A surface crowded with charges of both signs poses an awkward chemical problem: water already suits those side chains, so a binder has to offer partners for the ones it covers. On this type II toxin-antitoxin mRNA interferase toxin (RelE/StbE family) from a Spirochaetota bacterium, the largely helical site mixes lysines, arginines and aspartates with a few hydrophobic residues.

Target sequence: MYTLIYDNDALKVLKRMDKQDRRLIIDSLDKLILSYTPALEMELSKTGKLKKLKGQWAGFYRLHFRSFLIIYKKYKDKLVILIVRIGNRKDVYR

Starting antibody Fv: VH: QVQLVQSGAEVKKPGSSVKVSCKASGYNFSSSEINWVRQAPGQGLEWMGEIHLVLDAVYYNEKFKAKATITADKSTSTAYMELSSLRSEDTAVYYCARPRSLVTDEPPYWGQGTTVTVSS VL: DIQMTQSPSSLSASVGDRVTITCRASQDIKKYLNWYQQKPGKAPKLLIYYANKLESGVPSRFSGSGSGTDFTFTISSLQPEDIATYFCQQDKTDADTFGGGTKVEIK

The predicted pose of the binder on its target:
Amino acid sequence: MYTLIYDNDALKVLKRMDKQDRRLIIDSLDKLILSYTPALEMELSKTGKLKKLKGQWAGFYRLHFRSFLIIYKKYKDKLVILIVRIGNRKDVYR
Amino acid sequence: QVQLVQSGAEVKKPGSSVKVSCKASGYNFSSSEINWVRQAPGQGLEWMGEIHLVLDAVYYNEKFKAKATITADKSTSTAYMELSSLRSEDTAVYYCARPRSLVTDEPPYWGQGTTVTVSS
Amino acid sequence: DIQMTQSPSSLSASVGDRVTITCRASQDIKKYLNWYQQKPGKAPKLLIYYANKLESGVPSRFSGSGSGTDFTFTISSLQPEDIATYFCQQDKTDADTFGGGTKVEIK
Repeated sequence: MYTLIYDNDALKVLKRMDKQDRRLIIDSLDKLILSYTPALEMELSKTGKLKKLKGQWAGFYRLHFRSFLIIYKKYKDKLVILIVRIGNRKDVYR
Repeated sequence: QVQLVQSGAEVKKPGSSVKVSCKASGYNFSSSEINWVRQAPGQGLEWMGEIHLVLDAVYYNEKFKAKATITADKSTSTAYMELSSLRSEDTAVYYCARPRSLVTDEPPYWGQGTTVTVSS
Repeated sequence: DIQMTQSPSSLSASVGDRVTITCRASQDIKKYLNWYQQKPGKAPKLLIYYANKLESGVPSRFSGSGSGTDFTFTISSLQPEDIATYFCQQDKTDADTFGGGTKVEIK
């Protein structure tokens, strides 16, 4: 079972967002971490939502879910969230 | 079941201080925010401030910035608001509240309110 | 900070009447506008969120509309149990600014 850690740069980005956007991102990641397994990781990779990065970003992962782009790394029992961006957004309510 | 349980009513003299507690249960306290809202007798709702437990940030209404200090203890899932230099116009009901969750569609939750009465 | 101007400050209507309350924001808040009901001695209860979405368990006679700066809350057929004070609240910014409230009474 992983726990979430937010890097300081990711926190700065979240602080600048509209309140509803950051609330949605944080809640979604909190739910994601509860179900984060090797099986979920494989499923996300097959659908193109998760990608292991290469080159200077080796050891990092890029995740797309909903309208978010997340860059993270795994460290022991932690997912360290490094970058958070909002892509092309749809209505976040239903 | 989500609950926000506030400390009991307080009667205070002018010039003193009071610290209101708000104990949360039934959800991940460290991944959300707690808002503080006051309501003077017969008056409307005034947002006082918010503590965001992920951001470790406190946001204040400028009106209350010199009056209120908002803190939290993640280990006890308890938020606090301290009011200093109390005056009679600080007499009000003080609420803590957790916002609605967009992801789970959980409603907002409000504490029962804490009545603070300032009188000589 | 965003200012929320709510009107009227009070109203009196008969059972079955259509009641309309308005809120104006000092700047664009998209649809990040909520409507609360508060009865004496109780904490506020959320009725409408995201301008027009009905909270679970809230009667369908309550509705909301609007976006940007102008918002409307409607009770289609006022009931005796709807005697309360109603507040709008924006939650787009870090501050959760409330409108001044509208006291609704029965004639």

Binder residues carry H: for the heavy chain or L: for the light chain, and target residues have no prefix. Numbering runs sequentially along each chain, without an antibody numbering scheme. All structures and effects here come from a computational model's prediction of the interface, with nothing measured. Each trial modifies the running best, initially the starting design.

## Trial 1: H:L102W

H:Leu102 in CDR-H3 rests against the target's Leu24 and Tyr93, and this trial enlarges it to tryptophan. The prediction is essentially unchanged, so leucine stays. The tryptophan keeps Tyr93 but loses Leu24, while Tyr93 trades its packing with L:Tyr49 and L:Lys53 for a hydrogen bond to L:Tyr32. Extra bulk seems only to reshuffle contacts.

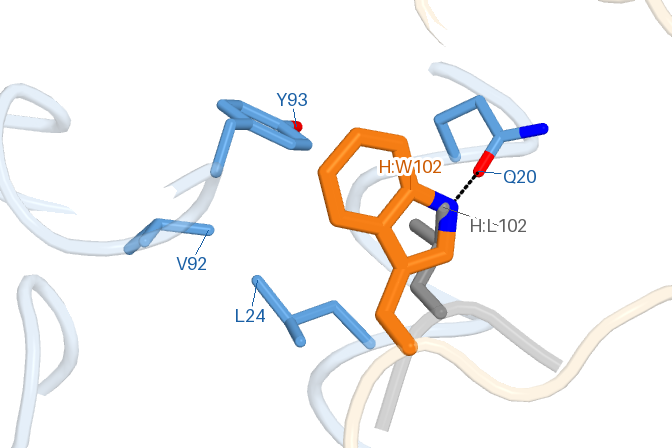
H:L102W near Gln20, Leu24, Val92 and Tyr93, with the old side chain in gray, the new one in orange and target residues in blue. In every panel, a dashed line is a polar contact in that particular model; the discussion ignores those that don't recur across predictions.

## Trial 2: L:Y32S

Serine replaces L:Tyr32, a CDR-L1 residue that lies against Gln20. The result is neutral, and the replacement is dropped. Serine only grazes Gln20, and some packing on Arg23 and Tyr93 disappears elsewhere, but the H:Leu102 backbone gains a hydrogen bond to Asp27. In this design, the ring's contact with Gln20 appears dispensable.

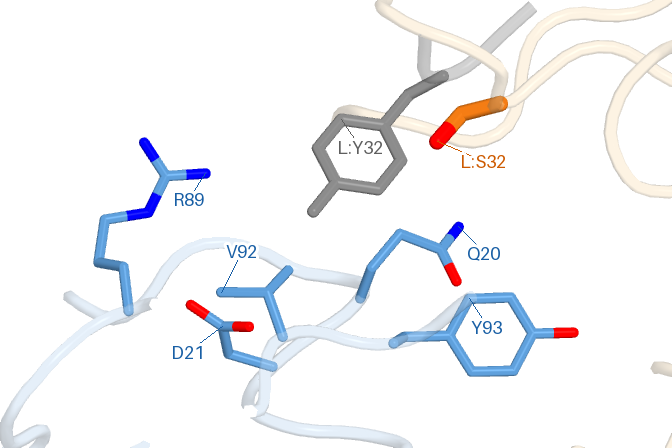
L:Y32S with Gln20, Asp21, Arg89 and Tyr93 of the target.

## Trial 3: H:L55D

H:Leu55 in CDR-H2, which leans on Lys15 and Arg22, becomes aspartate. This brings a predicted loss. No reliable pose emerges, so contacts cannot explain it. One possibility is that leucine suits the long hydrocarbon stems of lysine and arginine better than a short acid suits their charged tips.

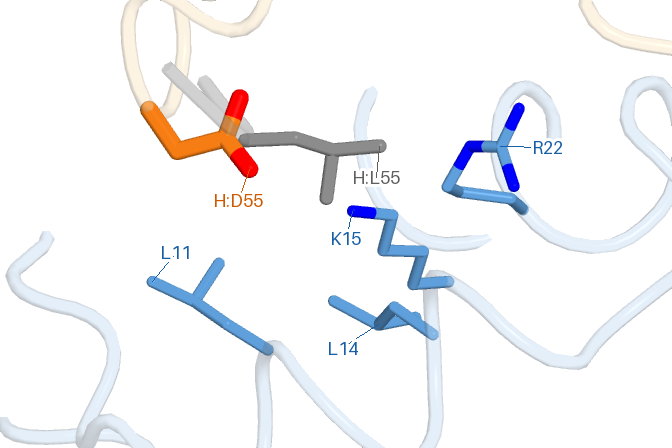
H:L55D beside Leu11, Leu14, Lys15 and Arg22.

## Trial 4: L:K92G

In CDR-L3, L:Lys92 forms a salt bridge with Asp18 and a backbone-to-backbone hydrogen bond with Lys19. Replacing it with glycine produces neither a predicted gain nor a loss. Those interactions vanish, as does a hydrogen bond from L:Asp91 to Gln20, while the H:Leu102 backbone picks up Asp27. The salt bridge may be worth little more than the hydration it displaces.

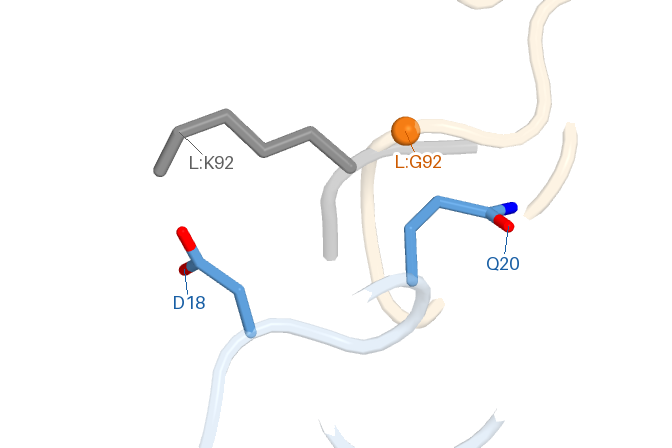
L:K92G next to Asp18 and Gln20.

## Trial 5: L:Y49R and L:D94G

Framework residue L:Tyr49, which touches Tyr93, becomes arginine. Alongside it, glycine replaces L:Asp94, which pairs with Arg22 and hydrogen-bonds to Lys19 through its backbone. Together they leave the prediction level, and neither is kept.

The arginine finds no lasting partner, while the glycine preserves the backbone bond. Arg22 now pairs with H:Glu50, which may make up for the missing aspartate.

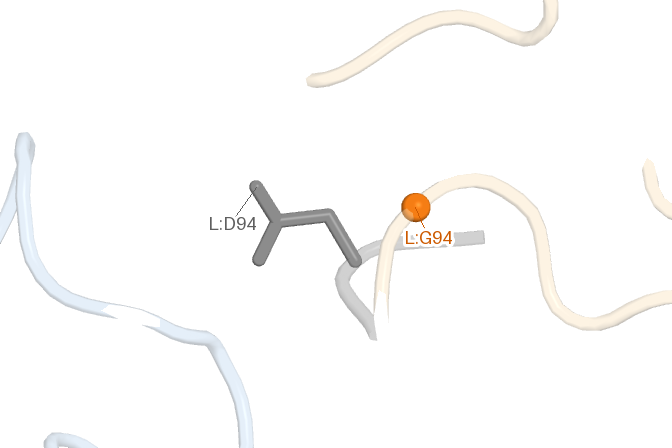
L:D94G, with the old binder laid onto the new pose and no target residue close enough to draw.

## Trial 6: H:D105Q and L:D94W

Here L:Asp94, the partner of Lys19 and Arg22, becomes tryptophan, and H:Asp105, which has no stable target contact, becomes glutamine. A predicted loss follows, and the pose is too uncertain to read. Removing two acids could hurt near a basic patch, or the tryptophan could be too large, but the two replacements cannot be judged separately.

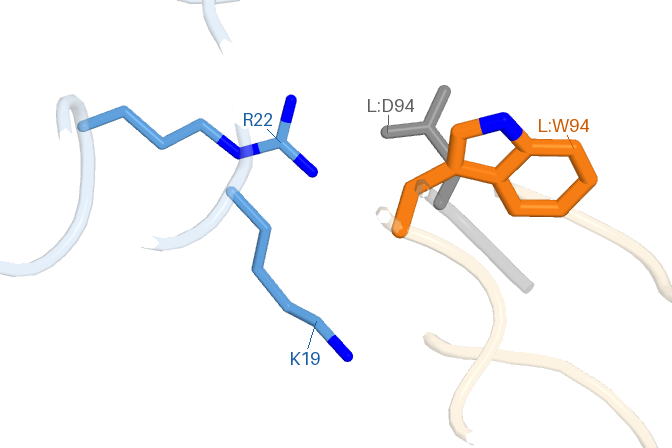
L:D94W with the target's Lys19 and Arg22.

## Trial 7: H:A57Q and L:D91N

Glutamine replaces H:Ala57, which just brushes Lys15, and asparagine replaces L:Asp91, which hydrogen-bonds to Gln20 through both backbone and side chain. The design holds even with the running best, which remains the starting sequence.

H:Gln57 reaches Lys15, and L:Asn91 retains only the backbone bond. Elsewhere, H:Glu50 loses its salt bridge to Lys19 and the H:Leu102 backbone bonds to Asp27, so the changes may cancel.

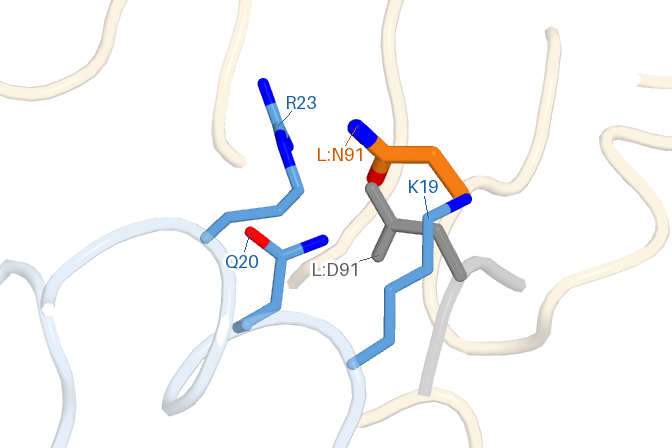
L:D91N among Lys19, Gln20 and Arg23.

## Trial 8: H:V54A

H:Val54 sits on the hydrophobic pair Tyr6 and Ile26. Trimming it to alanine gives a predicted loss. Alanine still touches Ile26, as H:Leu55 now does, but no longer reaches Tyr6. Valine's branched side chain is probably needed to span this patch.

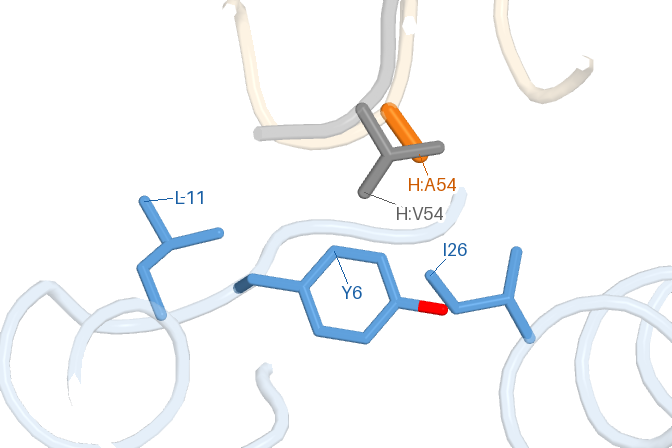
H:V54A against Tyr6, Leu11 and Ile26.

## Trial 9: H:L102G

Glycine replaces H:Leu102, removing the side chain that contacts Leu24 and Tyr93. The outcome is a predicted gain, and this design becomes the running best.

Glycine makes no persistent contact, and the only addition is a hydrogen bond from L:Tyr32 to Arg89, so the contacts explain little. Since tryptophan changes little and glycine helps, backbone freedom in CDR-H3 may matter more here than side-chain packing.

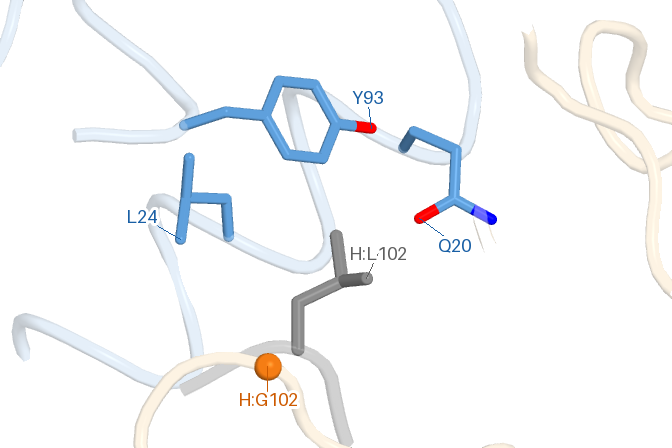
H:L102G near Gln20, Leu24 and Tyr93.

## Trial 10: H:S31R and H:V103P

H:Ser31 in CDR-H1, hydrogen-bonded to Asp30, becomes arginine. H:Val103, which lies across Asp27, Ser28 and Lys31, becomes proline. The pair yields a predicted gain and joins H:L102G in the running best.

The arginine lies against Asp30 and forms a salt bridge with it. The proline covers Leu24, Asp27 and Ser28, and its backbone hydrogen-bonds to Lys31. Meanwhile L:Tyr32 leaves Arg89 to contact Asp18 and hydrogen-bond to Asp21. Charge pairing and a stiffer loop are both plausible causes, and this trial isolates neither.

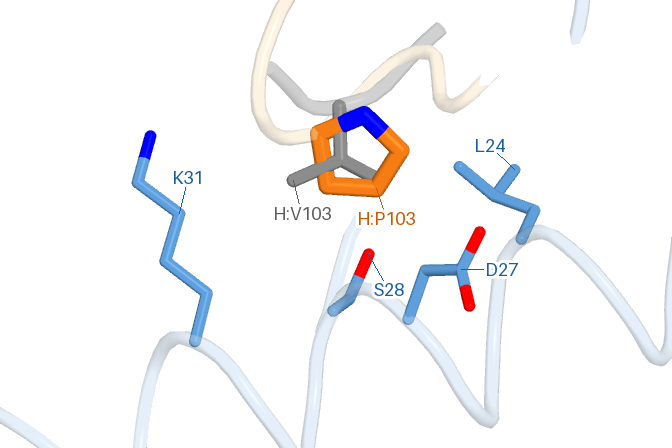
H:V103P alongside Leu24, Asp27, Ser28 and Lys31.

## Trial 11: L:D96S

L:Asp96 in CDR-L3 makes a salt bridge with Lys19, and serine takes its place. This registers as a predicted gain and is carried forward. Serine hardly reaches Lys19, which now pairs with L:Asp91. With H:Glu50 also serving that lysine, the area may have held more acid than it needed, and removing one could ease repulsion without leaving Lys19 unpaired.

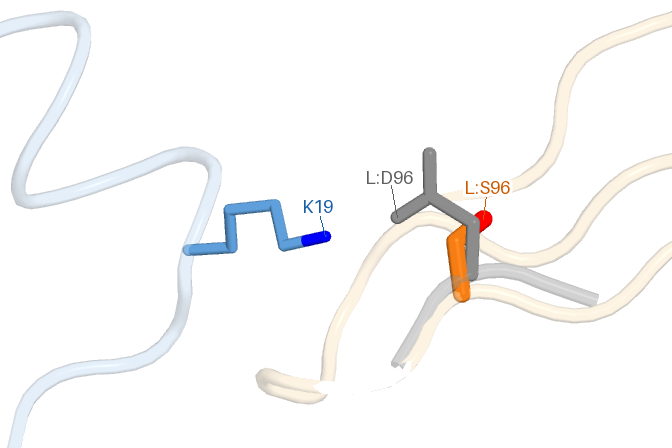
L:D96S beside Lys19.

## Trial 12: H:L55S and H:Y59H

In the running best, H:Leu55 nestles among Leu14, Lys15, Arg22 and Ile26, while H:Tyr59 only skims Lys15 and Arg22. They become serine and histidine, respectively. The predicted loss is large.

Serine holds none of leucine's contacts, and histidine stays at the fringe of Arg22. CDR-L1 also loses its hold on Asp18 and Asp21. The missing leucine is the likelier cause, although the histidine may contribute.

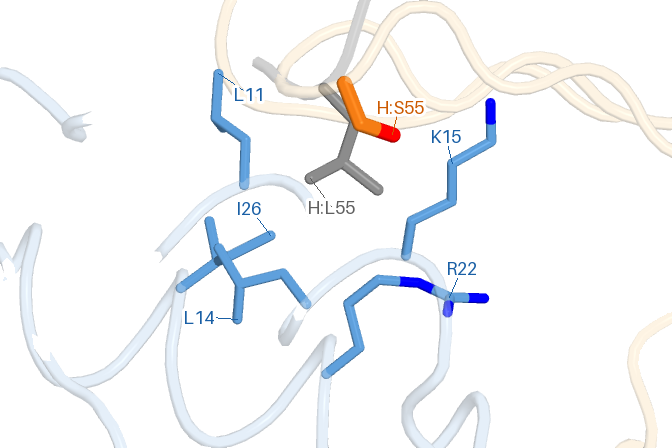
H:L55S with Leu11, Leu14, Lys15, Arg22 and Ile26.

## Trial 13: L:Y32L

L:Tyr32 now contacts Asp18 and Gln20 and hydrogen-bonds to Asp21. Exchanging it for leucine leads to a predicted loss. Leucine keeps only Gln20, and Asp18 loses its salt bridges with L:Lys30 and L:Lys92. The tyrosine has acquired partners since trial 2, which probably explains why a once replaceable residue now matters.

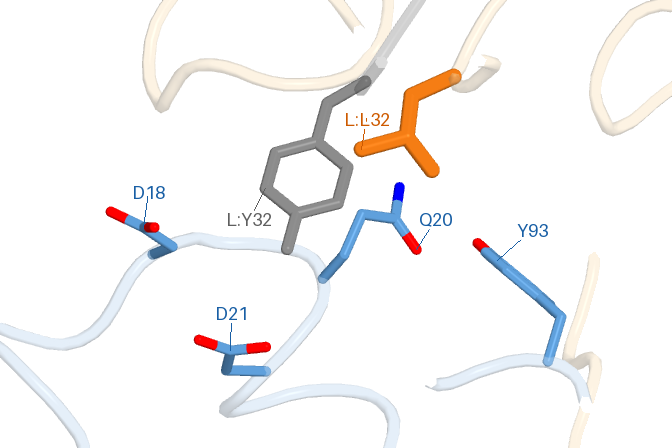
L:Y32L near Asp18, Gln20, Asp21 and Tyr93.

## Trial 14: L:Y32N

The same tyrosine, spanning Asp18, Gln20 and Asp21, is replaced by the polar asparagine. A large predicted loss results. Asparagine makes only glancing contact with Asp18 and Gln20 and none with Asp21. L:Asp91 also loses its hydrogen bond to Gln20, and L:Lys30 ends up near the like charge of Arg89. Polarity apparently cannot substitute for the ring's reach and surface.

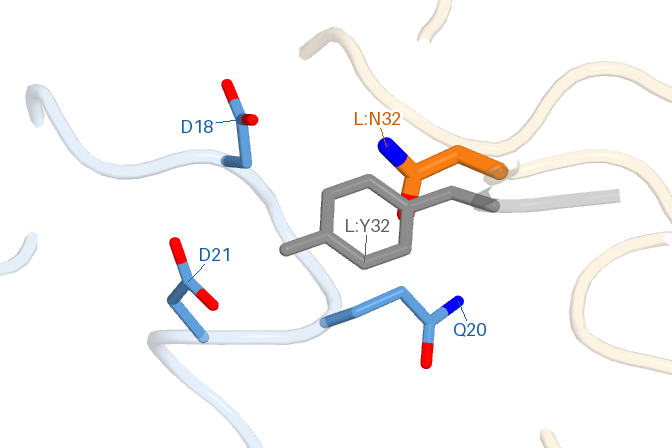
L:Y32N facing Asp18, Gln20 and Asp21.

## Trial 15: H:L55N

Asparagine replaces H:Leu55 in its niche among Leu14, Lys15, Arg22 and Ile26. The design suffers a large predicted loss, with no dependable pose to inspect. Because asparagine is fairly close to leucine in shape, the result suggests that this position depends on hydrophobic character.

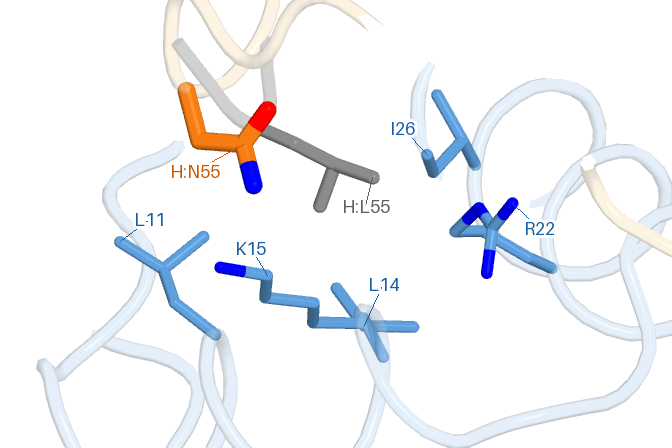
H:L55N amid Leu11, Leu14, Lys15, Arg22 and Ile26.

## Trial 16: L:D91L

L:Asp91, now salt-bridged to Lys19 and Arg23 and hydrogen-bonded to Gln20, becomes leucine. The replacement causes a large predicted loss. Only a backbone bond to Gln20 is present at this position, and CDR-L1 loses contacts with Asp18 and Asp21.

Leucine cannot balance either positive charge. Asparagine is tolerated in trial 7, but that design still has L:Asp96, so the acid at L:91 may matter more once its neighbor is gone.

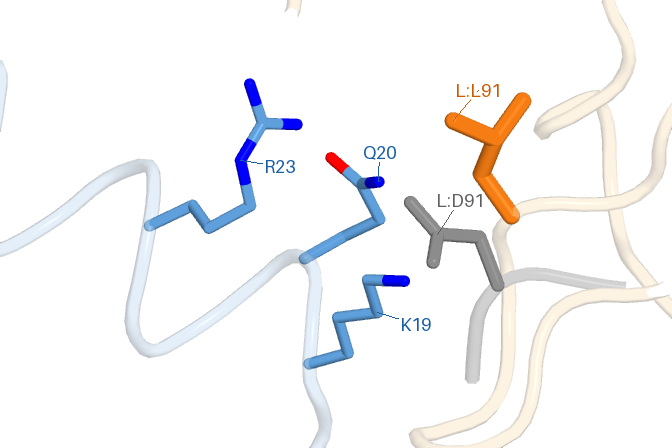
L:D91L with Lys19, Gln20 and Arg23.

## Trial 17: H:L55D

The replacement from trial 3 returns, with H:Leu55 now touching Leu14 and Ile26 as well as Lys15 and Arg22. This time the predicted loss is large. Aspartate merely brushes Leu11 and forms no salt bridge with either basic residue. The steeper cost plausibly reflects the more extensive hydrophobic packing there is to lose.

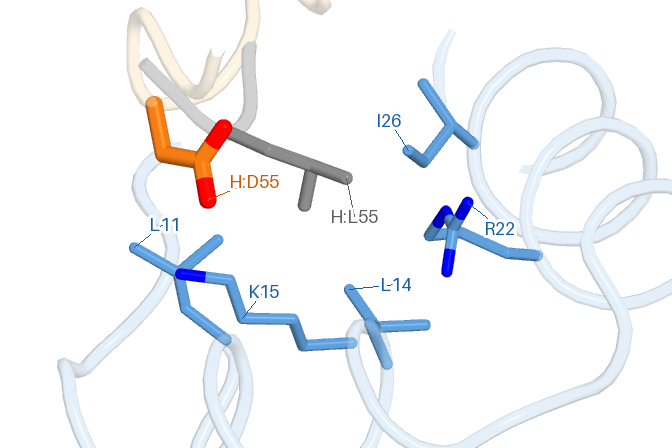
H:L55D in the company of Leu11, Leu14, Lys15, Arg22 and Ile26.

## The resulting design

The overall best is the design from trial 11. It carries H:S31R, H:L102G, H:V103P and L:D96S, which together give a large predicted gain over the start and a confidently modelled interface.

Final sequence: VH: QVQLVQSGAEVKKPGSSVKVSCKASGYNFSRSEINWVRQAPGQGLEWMGEIHLVLDAVYYNEKFKAKATITADKSTSTAYMELSSLRSEDTAVYYCARPRSGPTDEPPYWGQGTTVTVSS VL: DIQMTQSPSSLSASVGDRVTITCRASQDIKKYLNWYQQKPGKAPKLLIYYANKLESGVPSRFSGSGSGTDFTFTISSLQPEDIATYFCQQDKTDASTFGGGTKVEIK

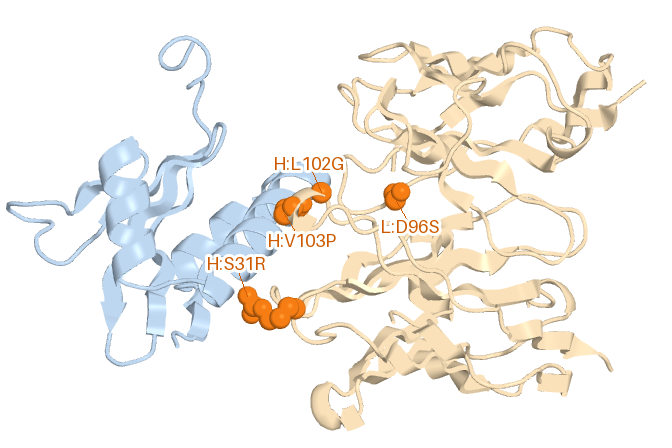
The whole final complex, with the target in pale blue, the binder in pale orange and side chains that differ from the start as orange spheres.

## What this target wants

The predictions favor a hydrophobic anchor in CDR-H2, with H:Val54 spanning Tyr6 and Ile26 and H:Leu55 lying among Leu14, Lys15, Arg22 and Ile26. In CDR-H3 they favor glycine at H:102. Proline at H:103 and an arginine at H:31 facing Asp30 are supported as a pair.

Around this anchor, the favored design matches charges locally. H:Glu33, H:Glu50, L:Asp91 and L:Asp94 meet Lys19, Arg22 and Arg23, though the glutamates are untested, and the salt bridges of L:Asp94 and L:Lys92 look dispensable in the starting design. Once the other contacts are in place, L:91 does best as an acid, and L:32 as a tyrosine that can both cover Asp18 and Gln20 and reach Asp21.

The predictions argue against shrinking H:54, putting a small polar or acidic residue at H:55, and crowding Lys19 with another acid at L:96. They also argue against assuming that a position stays tolerant, since a residue that is expendable in one design can help carry the interface in the next.